# Nanobody edits against an XRE-family helix-turn-helix domain

A small helical protein poses a chemical problem: a binder must cover exposed nonpolar side chains without stranding the polar groups beside them. Here the target is a Xanthomonadaceae transcriptional regulator with an XRE-family helix-turn-helix domain, and the binder is a nanobody. All structures and binding outcomes below are computed, not measured.

Target: MEDMAARIRIARLRAEMTQSQLAGRIGVTRSAVANWEISTRPKPNVANLVSIAIETNVSFEWLALGRGDIELKV

Starting nanobody: QVQLVETGGGLVQAGGSLRLSCAASGNIFSLLQMGWYRQAPGKQRELVAAIFSDGSTDYADSVQGRFTISRDNAKNAVYLQMNSLTPEDTAVYFCNAKDLLSLELGRIARYWGQGTQVTVSS

Modelled complex:
Amino acid sequence: MEDMAARIRIARLRAEMTQSQLAGRIGVTRSAVANWEISTRPKPNVANLVSIAIETNVSFEWLALGRGDIELKV
Amino acid sequence: QVQLVETGGGLVQAGGSLRLSCAASGNIFSLLQMGWYRQAPGKQRELVAAIFSDGSTDYADSVQGRFTISRDNAKNAVYLQMNSLTPEDTAVYFCNAKDLLSLELGRIARYWGQGTQVTVSS
């Protein structure tokens, strides 16, 4: 079972981005992204989670809840 | 459409302080993610600090503990208090806003100010 930290990492790697590149897209520090990808560290707030989903082109439902398909449907 | 205007830049001696202000237009300020970026000559623009609509913040390691970002939703303003300044902080500082309710080409809409010069002399 994947937790949110793992799903964030999967979304980033699927989009072929480094942590620095994703951070730049969202407007946060690289350290913030690194912490989000660690299960014992704070999770992104809702606004940042929405930004991750948009910038990595994944379903928000999958990213936030682990439900449904990872692929964004238009 | 969000317009951003920075003020408060200038020349300051090392060890000194400055407070930057950014005035934002529009009725949705409280929903915006606000940030301060800086760009020194010959360098890439870098994030200095971000403040989210819920009031939480994120700081670059190089400014952690010295700079404080804050927002005043009643005045549609965001501020950057800069303490213990060093010549390495010399740059043009830009205010930035992100509006999650607006997408441009499938990406979150972003707005930038024109920038304000901060120069820290030794």
């Amino acid at each position: 079972m994947e937790d949110m930290a793992a799903r964030i990492r999967i979304a980033r790697l699927r989009a072929e981005m480094t942590q620095s590149q994703l951070a730049g897209r969202i407007g946060v520090t690289r350290s913030a992204v690194a912490n989000w990808e660690i299960s014992t560290r704070p999770k992104p707030n809702v606004a940042n989670l929405v930004s991750i989903a948009i910038e990595t082109n994944v379903s928000f439902e999958w990213l936030a809840l682990g439900r449904g398909d990872i692929e964004l449907k238009v | 459409q969000v317009q951003l205007v920075e003020t408060g830049g200038g020349l300051v001696q090392a060890g000194g302080s400055l407070r930057l202000s950014c005035a934002a237009s529009g009725n949705i300020f409280s929903l915006l993610q606000m940030g301060w970026y800086r760009q020194a000559p010959g360098k890439q623009r870098e994030l200095v600090a971000a403040i989210f609509s819920d009031g939480s913040t994120d700081y670059a390691d190089s400014v952690q503990g010295r700079f404080t970002i804050s927002r005043d939703n009643a005045k549609n303003a965001v501020y950057l208090q800069m303490n213990s300044l060093t010549p390495e902080d010399t740059a043009v500082y830009f205010c930035n806003a992100k509006d999650l309710l607006s997408l441009e080409l499938g990406r979150i809409a972003r707005y930038w100010g024109q920038g304000t010069q901060v120069t820290v002399s030794s």

Numbering is sequential along each chain, not by an antibody scheme. Residues belong to the nanobody unless marked as the target's. Each mutant is compared with the incumbent, the best design so far. The first incumbent is the starting nanobody, which has no reliable modelled pose.

## 1. Positions 100 and 103

With L to F at position 100 and L to P at position 103, both in CDR3, predicted binding drops. The edits add an aromatic ring and constrain the backbone, but neither design docks reliably, so contacts cannot explain the result.

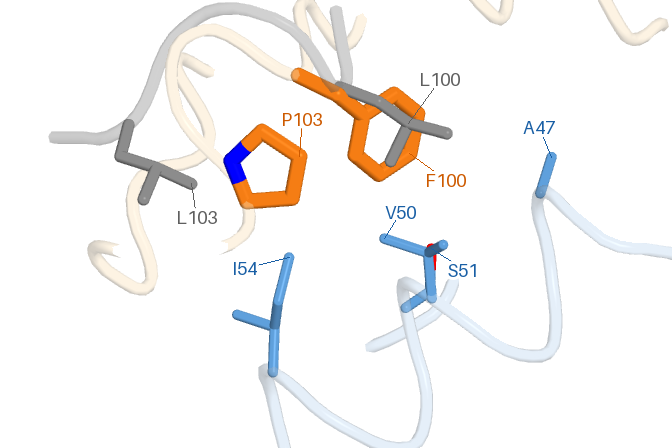
L to F at 100 and L to P at 103 near target A47, V50 and I54, with old side chains gray, new ones orange and target residues blue. The close-ups each come from a single predicted structure, whose polar contacts are dashed; the text goes by what most predictions agree on, which may be fewer bonds.

## 2. Position 52

The mutant with F to A at position 52, in CDR2, is predicted to be affinity-lowering. There is still no dependable pose in which to interpret the missing ring. The starting design remains the incumbent.

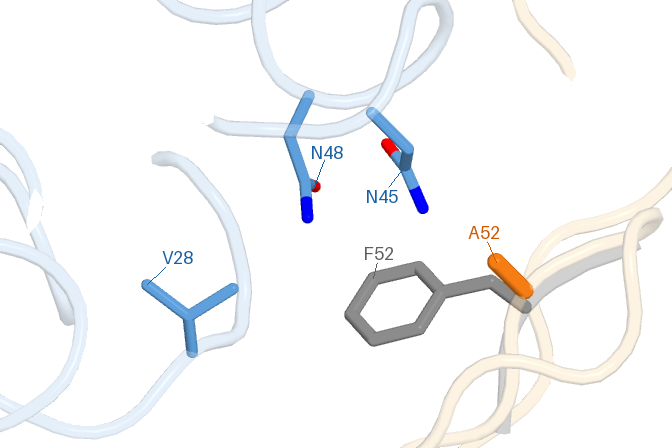
F to A at 52, with target V28, N45 and N48.

## 3. Positions 33 and 106

Q to N at position 33, in CDR1, with G to R at position 106, in CDR3, is predicted to improve binding greatly. A credible pose appears. R106 hydrogen-bonds to the backbone of target A53 and V58 and lies against target I54 and L72, while N33 only grazes target A47 and N48.

Arginine plausibly suits this spot because it offers a nonpolar stem and a hydrogen-bonding tip where glycine has no side chain. Neither edit is tested alone, and both carry forward.

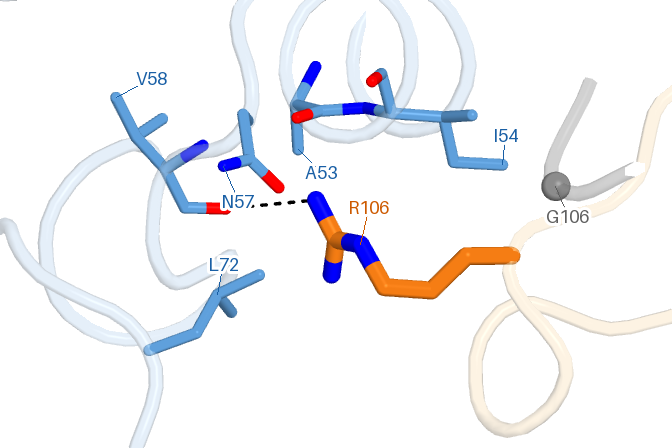
G to R at 106 in superimposed binders, with target A53, I54, V58 and L72.

## 4. Positions 58 and 103

Given D to N at position 58 and L to Y at position 103, predicted binding drops sharply. In the incumbent, D58 of CDR2 rests against target T29 and hydrogen-bonds to its side chain and backbone, while L103 touches target V50 and F60. The mutant has no reliable pose. Asparagine may be a weaker acceptor, or tyrosine too bulky.

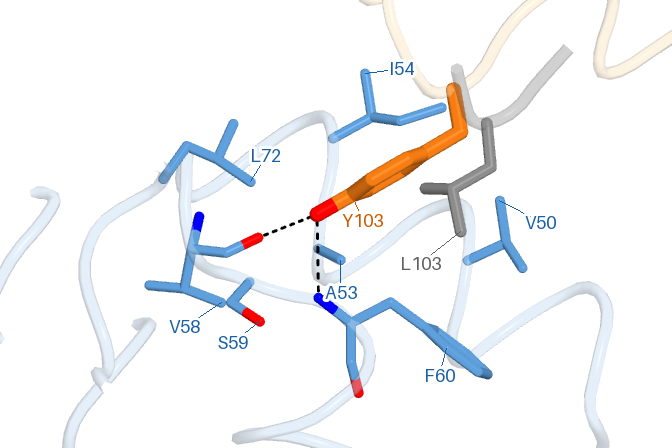
L to Y at 103, with target V50, I54 and F60.

## 5. Positions 52 and 106

The mutant with F to Y at position 52 and R to S at position 106 is modelled as strongly affinity-lowering. Its placement becomes uncertain. F52 sits against target V28 and N48, where an added hydroxyl may not fit, and serine is probably too short to replace the contacts of R106.

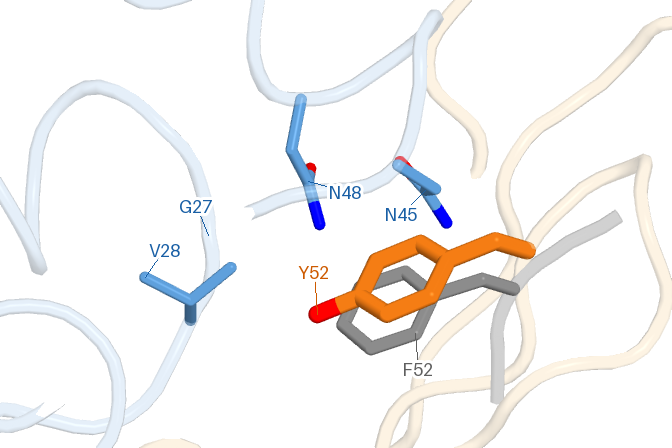
F to Y at 52, with target V28, N45 and N48.

## 6. Positions 52 and 100

F to D at position 52, with L to F at position 100, is expected to impair binding. A pose survives, in which D52 hydrogen-bonds to target N45 but gives up the ring's packing against target V28 and N48. F100 keeps the leucine's contact with target V50 and loses that with target A47. The new polar bond apparently does not repay the lost packing.

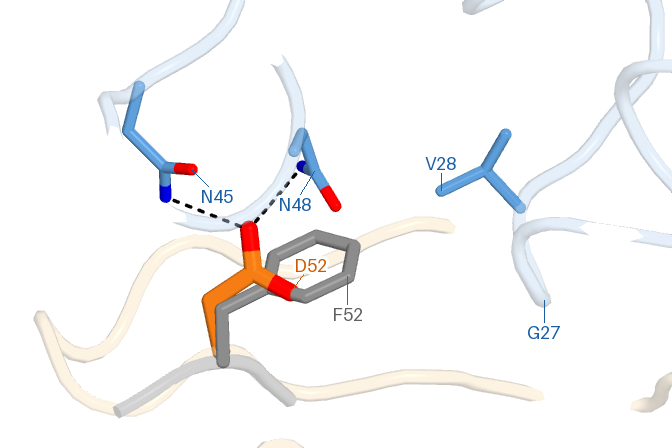
F to D at 52, with target V28, N45 and N48.

## 7. Positions 52 and 103

With F to R at position 52 and L to V at position 103, computed binding falls steeply. No trustworthy pose remains. Arginine would bring charge to the nonpolar target V28, and the shorter valine may not reach target V50 and F60. Either could contribute.

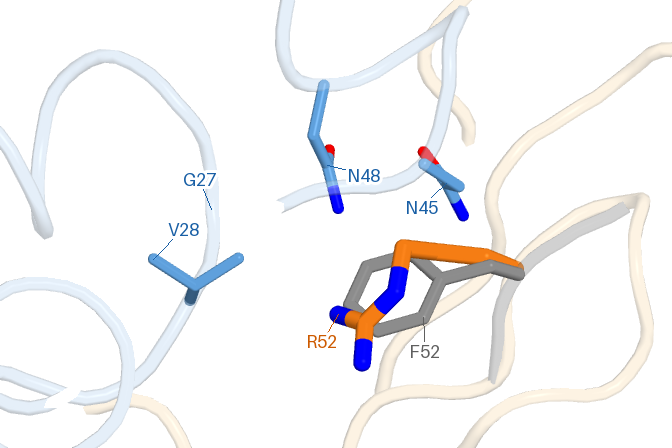
F to R at 52 in superimposed binders, with target V28 and N48.

## 8. Positions 54 and 59

The mutant with D to N at position 54 and Y to V at position 59, both in CDR2, is predicted to be affinity-lowering. D54 packs against target N45 and hydrogen-bonds to it, whereas N54 only brushes it. Position 59 stays in marginal contact with target T29, and D61 gains a hydrogen bond to target S31. The loosened hold on target N45 is a possible cause, since a carboxylate is a better acceptor than an amide.

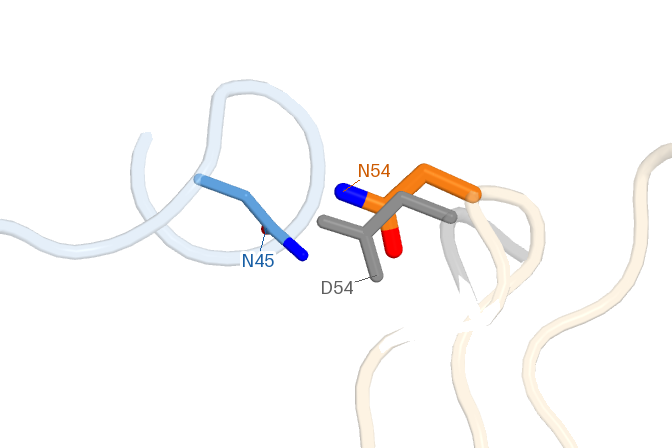
D to N at 54, with target N45.

## 9. Positions 52, 106 and 108

F to K at position 52, R to I at position 106 and I to D at position 108 together are predicted to impair binding severely. The mutant does not dock reliably. In the incumbent, I108 of CDR3 lies along target S51, I54 and E55, so an aspartate there might repel the glutamate. The mutant also lacks the F52 ring and the hydrogen-bonding tip of R106, which leaves the cause unresolved.

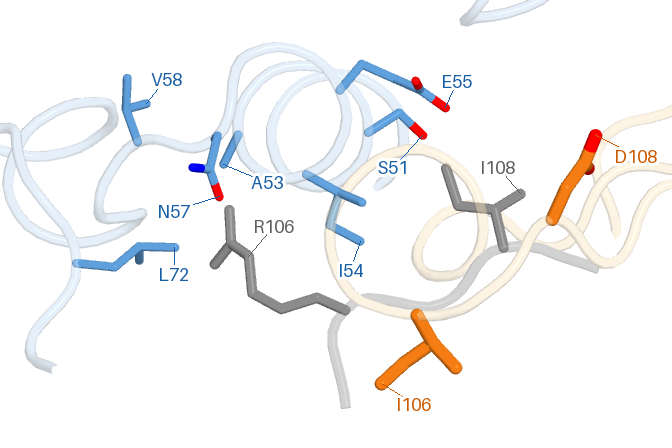
R to I at 106 and I to D at 108 in superimposed binders, with target I54, E55 and L72.

## 10. Positions 103, 106 and 107

Given L to I at position 103, R to F at position 106 and R to E at position 107, predicted binding rises. F106 forgoes the arginine's backbone hydrogen bonds and packs against target A53, I54, N57 and L72. I103 keeps only a light touch on target V50, without the leucine's contact with target F60. E107 has no persistent contact, where R107 grazed target I54.

Elsewhere, L32 gains packing against target A47, N33 hydrogen-bonds to the backbone of target I26, and I108 loses target S51. The arginine's hydrogen bonds thus seem dispensable when a ring covers this largely nonpolar patch, although no single edit can be credited. All three enter the incumbent.

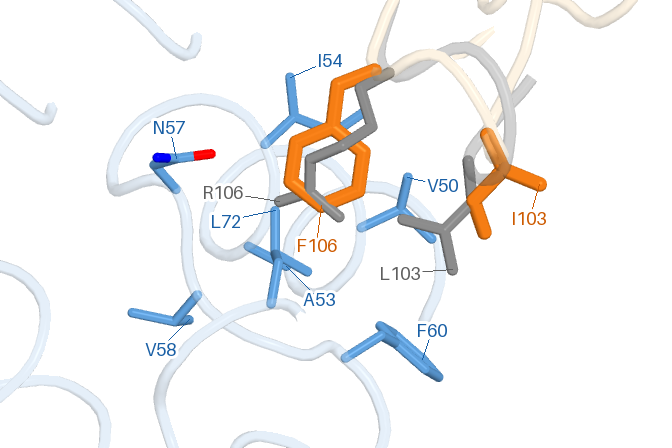
R to F at 106 and L to I at 103, with target V50, A53, I54, N57 and L72.

## 11. Position 52

The mutant with F to D at position 52 alone is modelled as strongly affinity-lowering. The ring's contacts with target V28 and N48 go, and no reliable pose remains. This isolated edit suggests that the site needs the phenyl ring's nonpolar shape, consistent with the lower predictions for every earlier replacement here.

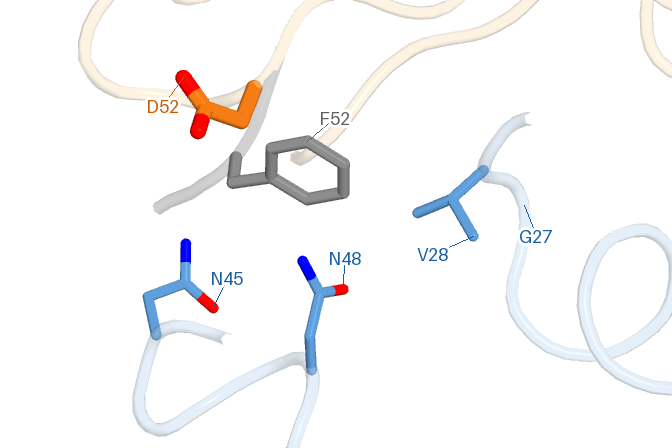
F to D at 52, with target G27, V28, N45 and N48.

## 12. Positions 59 and 100

Y to F at position 59, with L to T at position 100, is expected to impair binding greatly. The pose becomes uncertain. Y59 hardly reaches target T29, whereas L100 packs against target V50. The smaller, more polar threonine is therefore the likelier cause, though it is not tested separately.

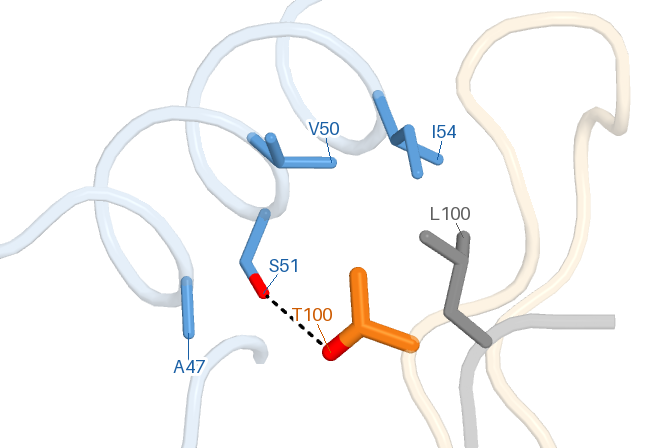
L to T at 100, with target A47, V50 and I54.

## 13. Positions 54, 58 and 106

With D to E at position 54, D to Y at position 58 and F to Y at position 106, predicted binding drops sharply. No dependable pose is found. Longer side chains may disturb the hydrogen bonds from D54 to target N45 and from D58 to target T29. The effect of a hydroxyl at 106, beside target I54 and L72, cannot be separated from these changes.

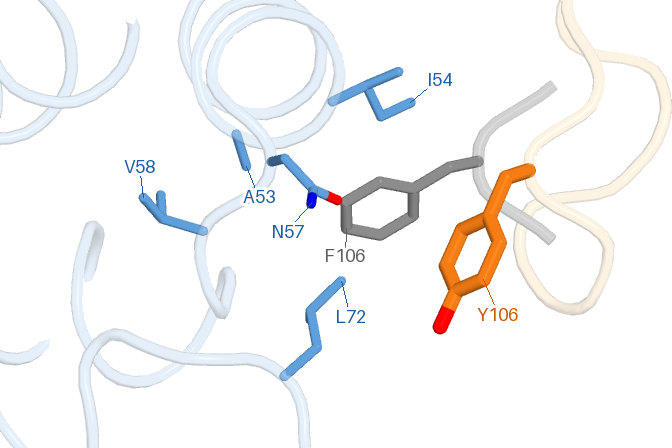
F to Y at 106 in superimposed binders, with target I54, N57 and L72.

## 14. Positions 33, 52 and 108

The mutant with N to W at position 33, F to D at position 52 and I to F at position 108 is predicted to be strongly affinity-lowering. It too lacks a credible pose. The larger side chains replace N33, bonded to the backbone of target I26, and I108, packed against target I54. Because D52 alone produces a large predicted loss, little can be inferred about the other two edits.

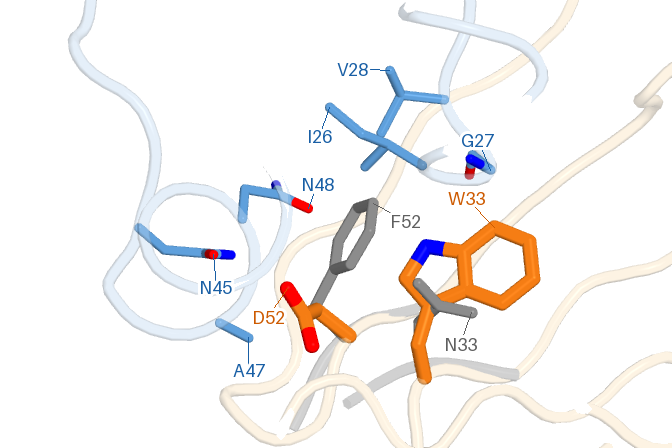
F to D at 52 and N to W at 33 in superimposed binders, with target I26, V28 and N48.

## 15. Positions 52, 53 and 58

F to M at position 52, S to A at position 53 and D to P at position 58 together are predicted to impair binding severely. Docking is again unreliable. Methionine is nonpolar but lacks the flat ring that meets target V28 and N48, and proline cannot reproduce the aspartate's hydrogen bonds to target T29. S53 only skims target A47, so its replacement may matter less.

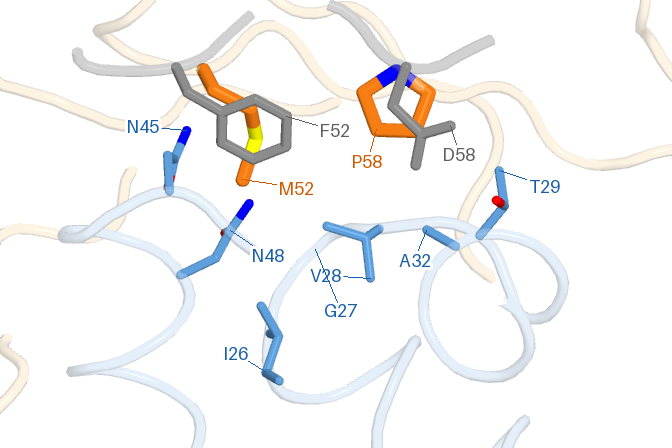
D to P at 58 and F to M at 52, with target V28, T29 and N48.

## 16. Position 106

Given F to H at position 106 alone, predicted binding rises. H106 retains the packing against target I54, N57 and L72 but loses target A53. A smaller, more polar ring may suit a patch bordered by asparagine and backbone groups, but no new hydrogen bond appears, and the contacts do not explain the gain. The edit is kept.

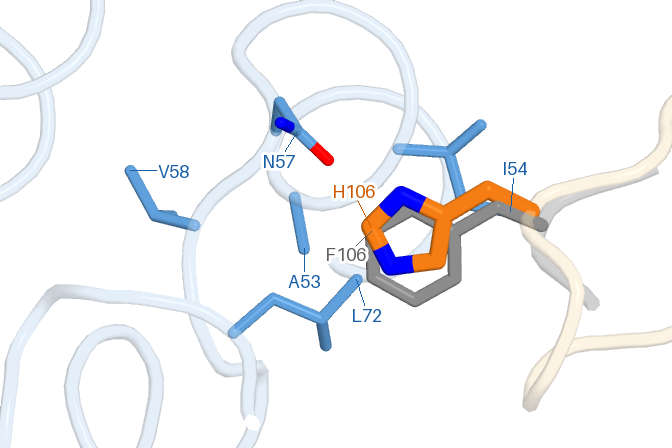
F to H at 106, with target A53, I54, N57 and L72.

## The resulting design

Mutant 16 is the best design overall, with a confidently modelled interface and far better predicted binding than the start. It carries Q to N at position 33, L to I at position 103, G to H at position 106 and R to E at position 107.

Final nanobody: QVQLVETGGGLVQAGGSLRLSCAASGNIFSLLNMGWYRQAPGKQRELVAAIFSDGSTDYADSVQGRFTISRDNAKNAVYLQMNSLTPEDTAVYFCNAKDLLSIELHEIARYWGQGTQVTVSS

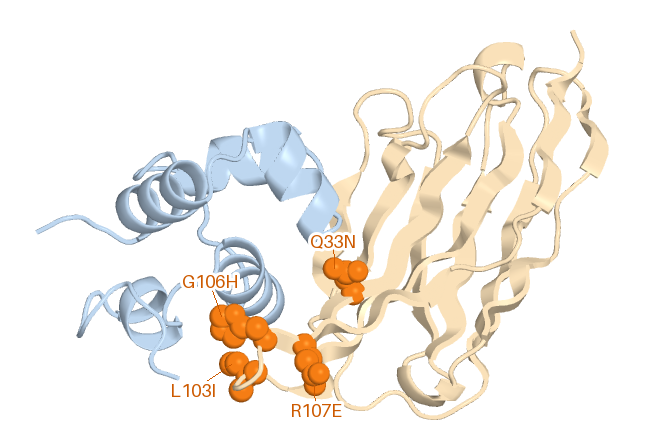
The final complex, with the target pale blue, the nanobody pale orange and side chains that differ from the start as orange spheres.

## What the predictions favor

Around target V28, T29 and N45, the predictions favor a phenyl ring flanked by short hydrogen-bond acceptors. F52 covers target V28 and N48, D54 and S56 bond to target N45, and D58 bonds to target T29. Framework L47 adds packing against target V28 and T29, while N33 and K98 meet target I26.

Along the helix bearing target A47, V50 and I54, they favor aliphatic side chains at 32, 100, 103 and 108, with R110 forming a salt bridge to target E55. Position 106 appears to need a substantial side chain against target I54 and L72, with histidine preferred to phenylalanine.

The clearest edit to avoid is replacing F52, especially with aspartate. The predictions also disfavor changing D54 or D58, replacing L100 or I108, and putting serine at 106, although that evidence comes only from mutants with several edits.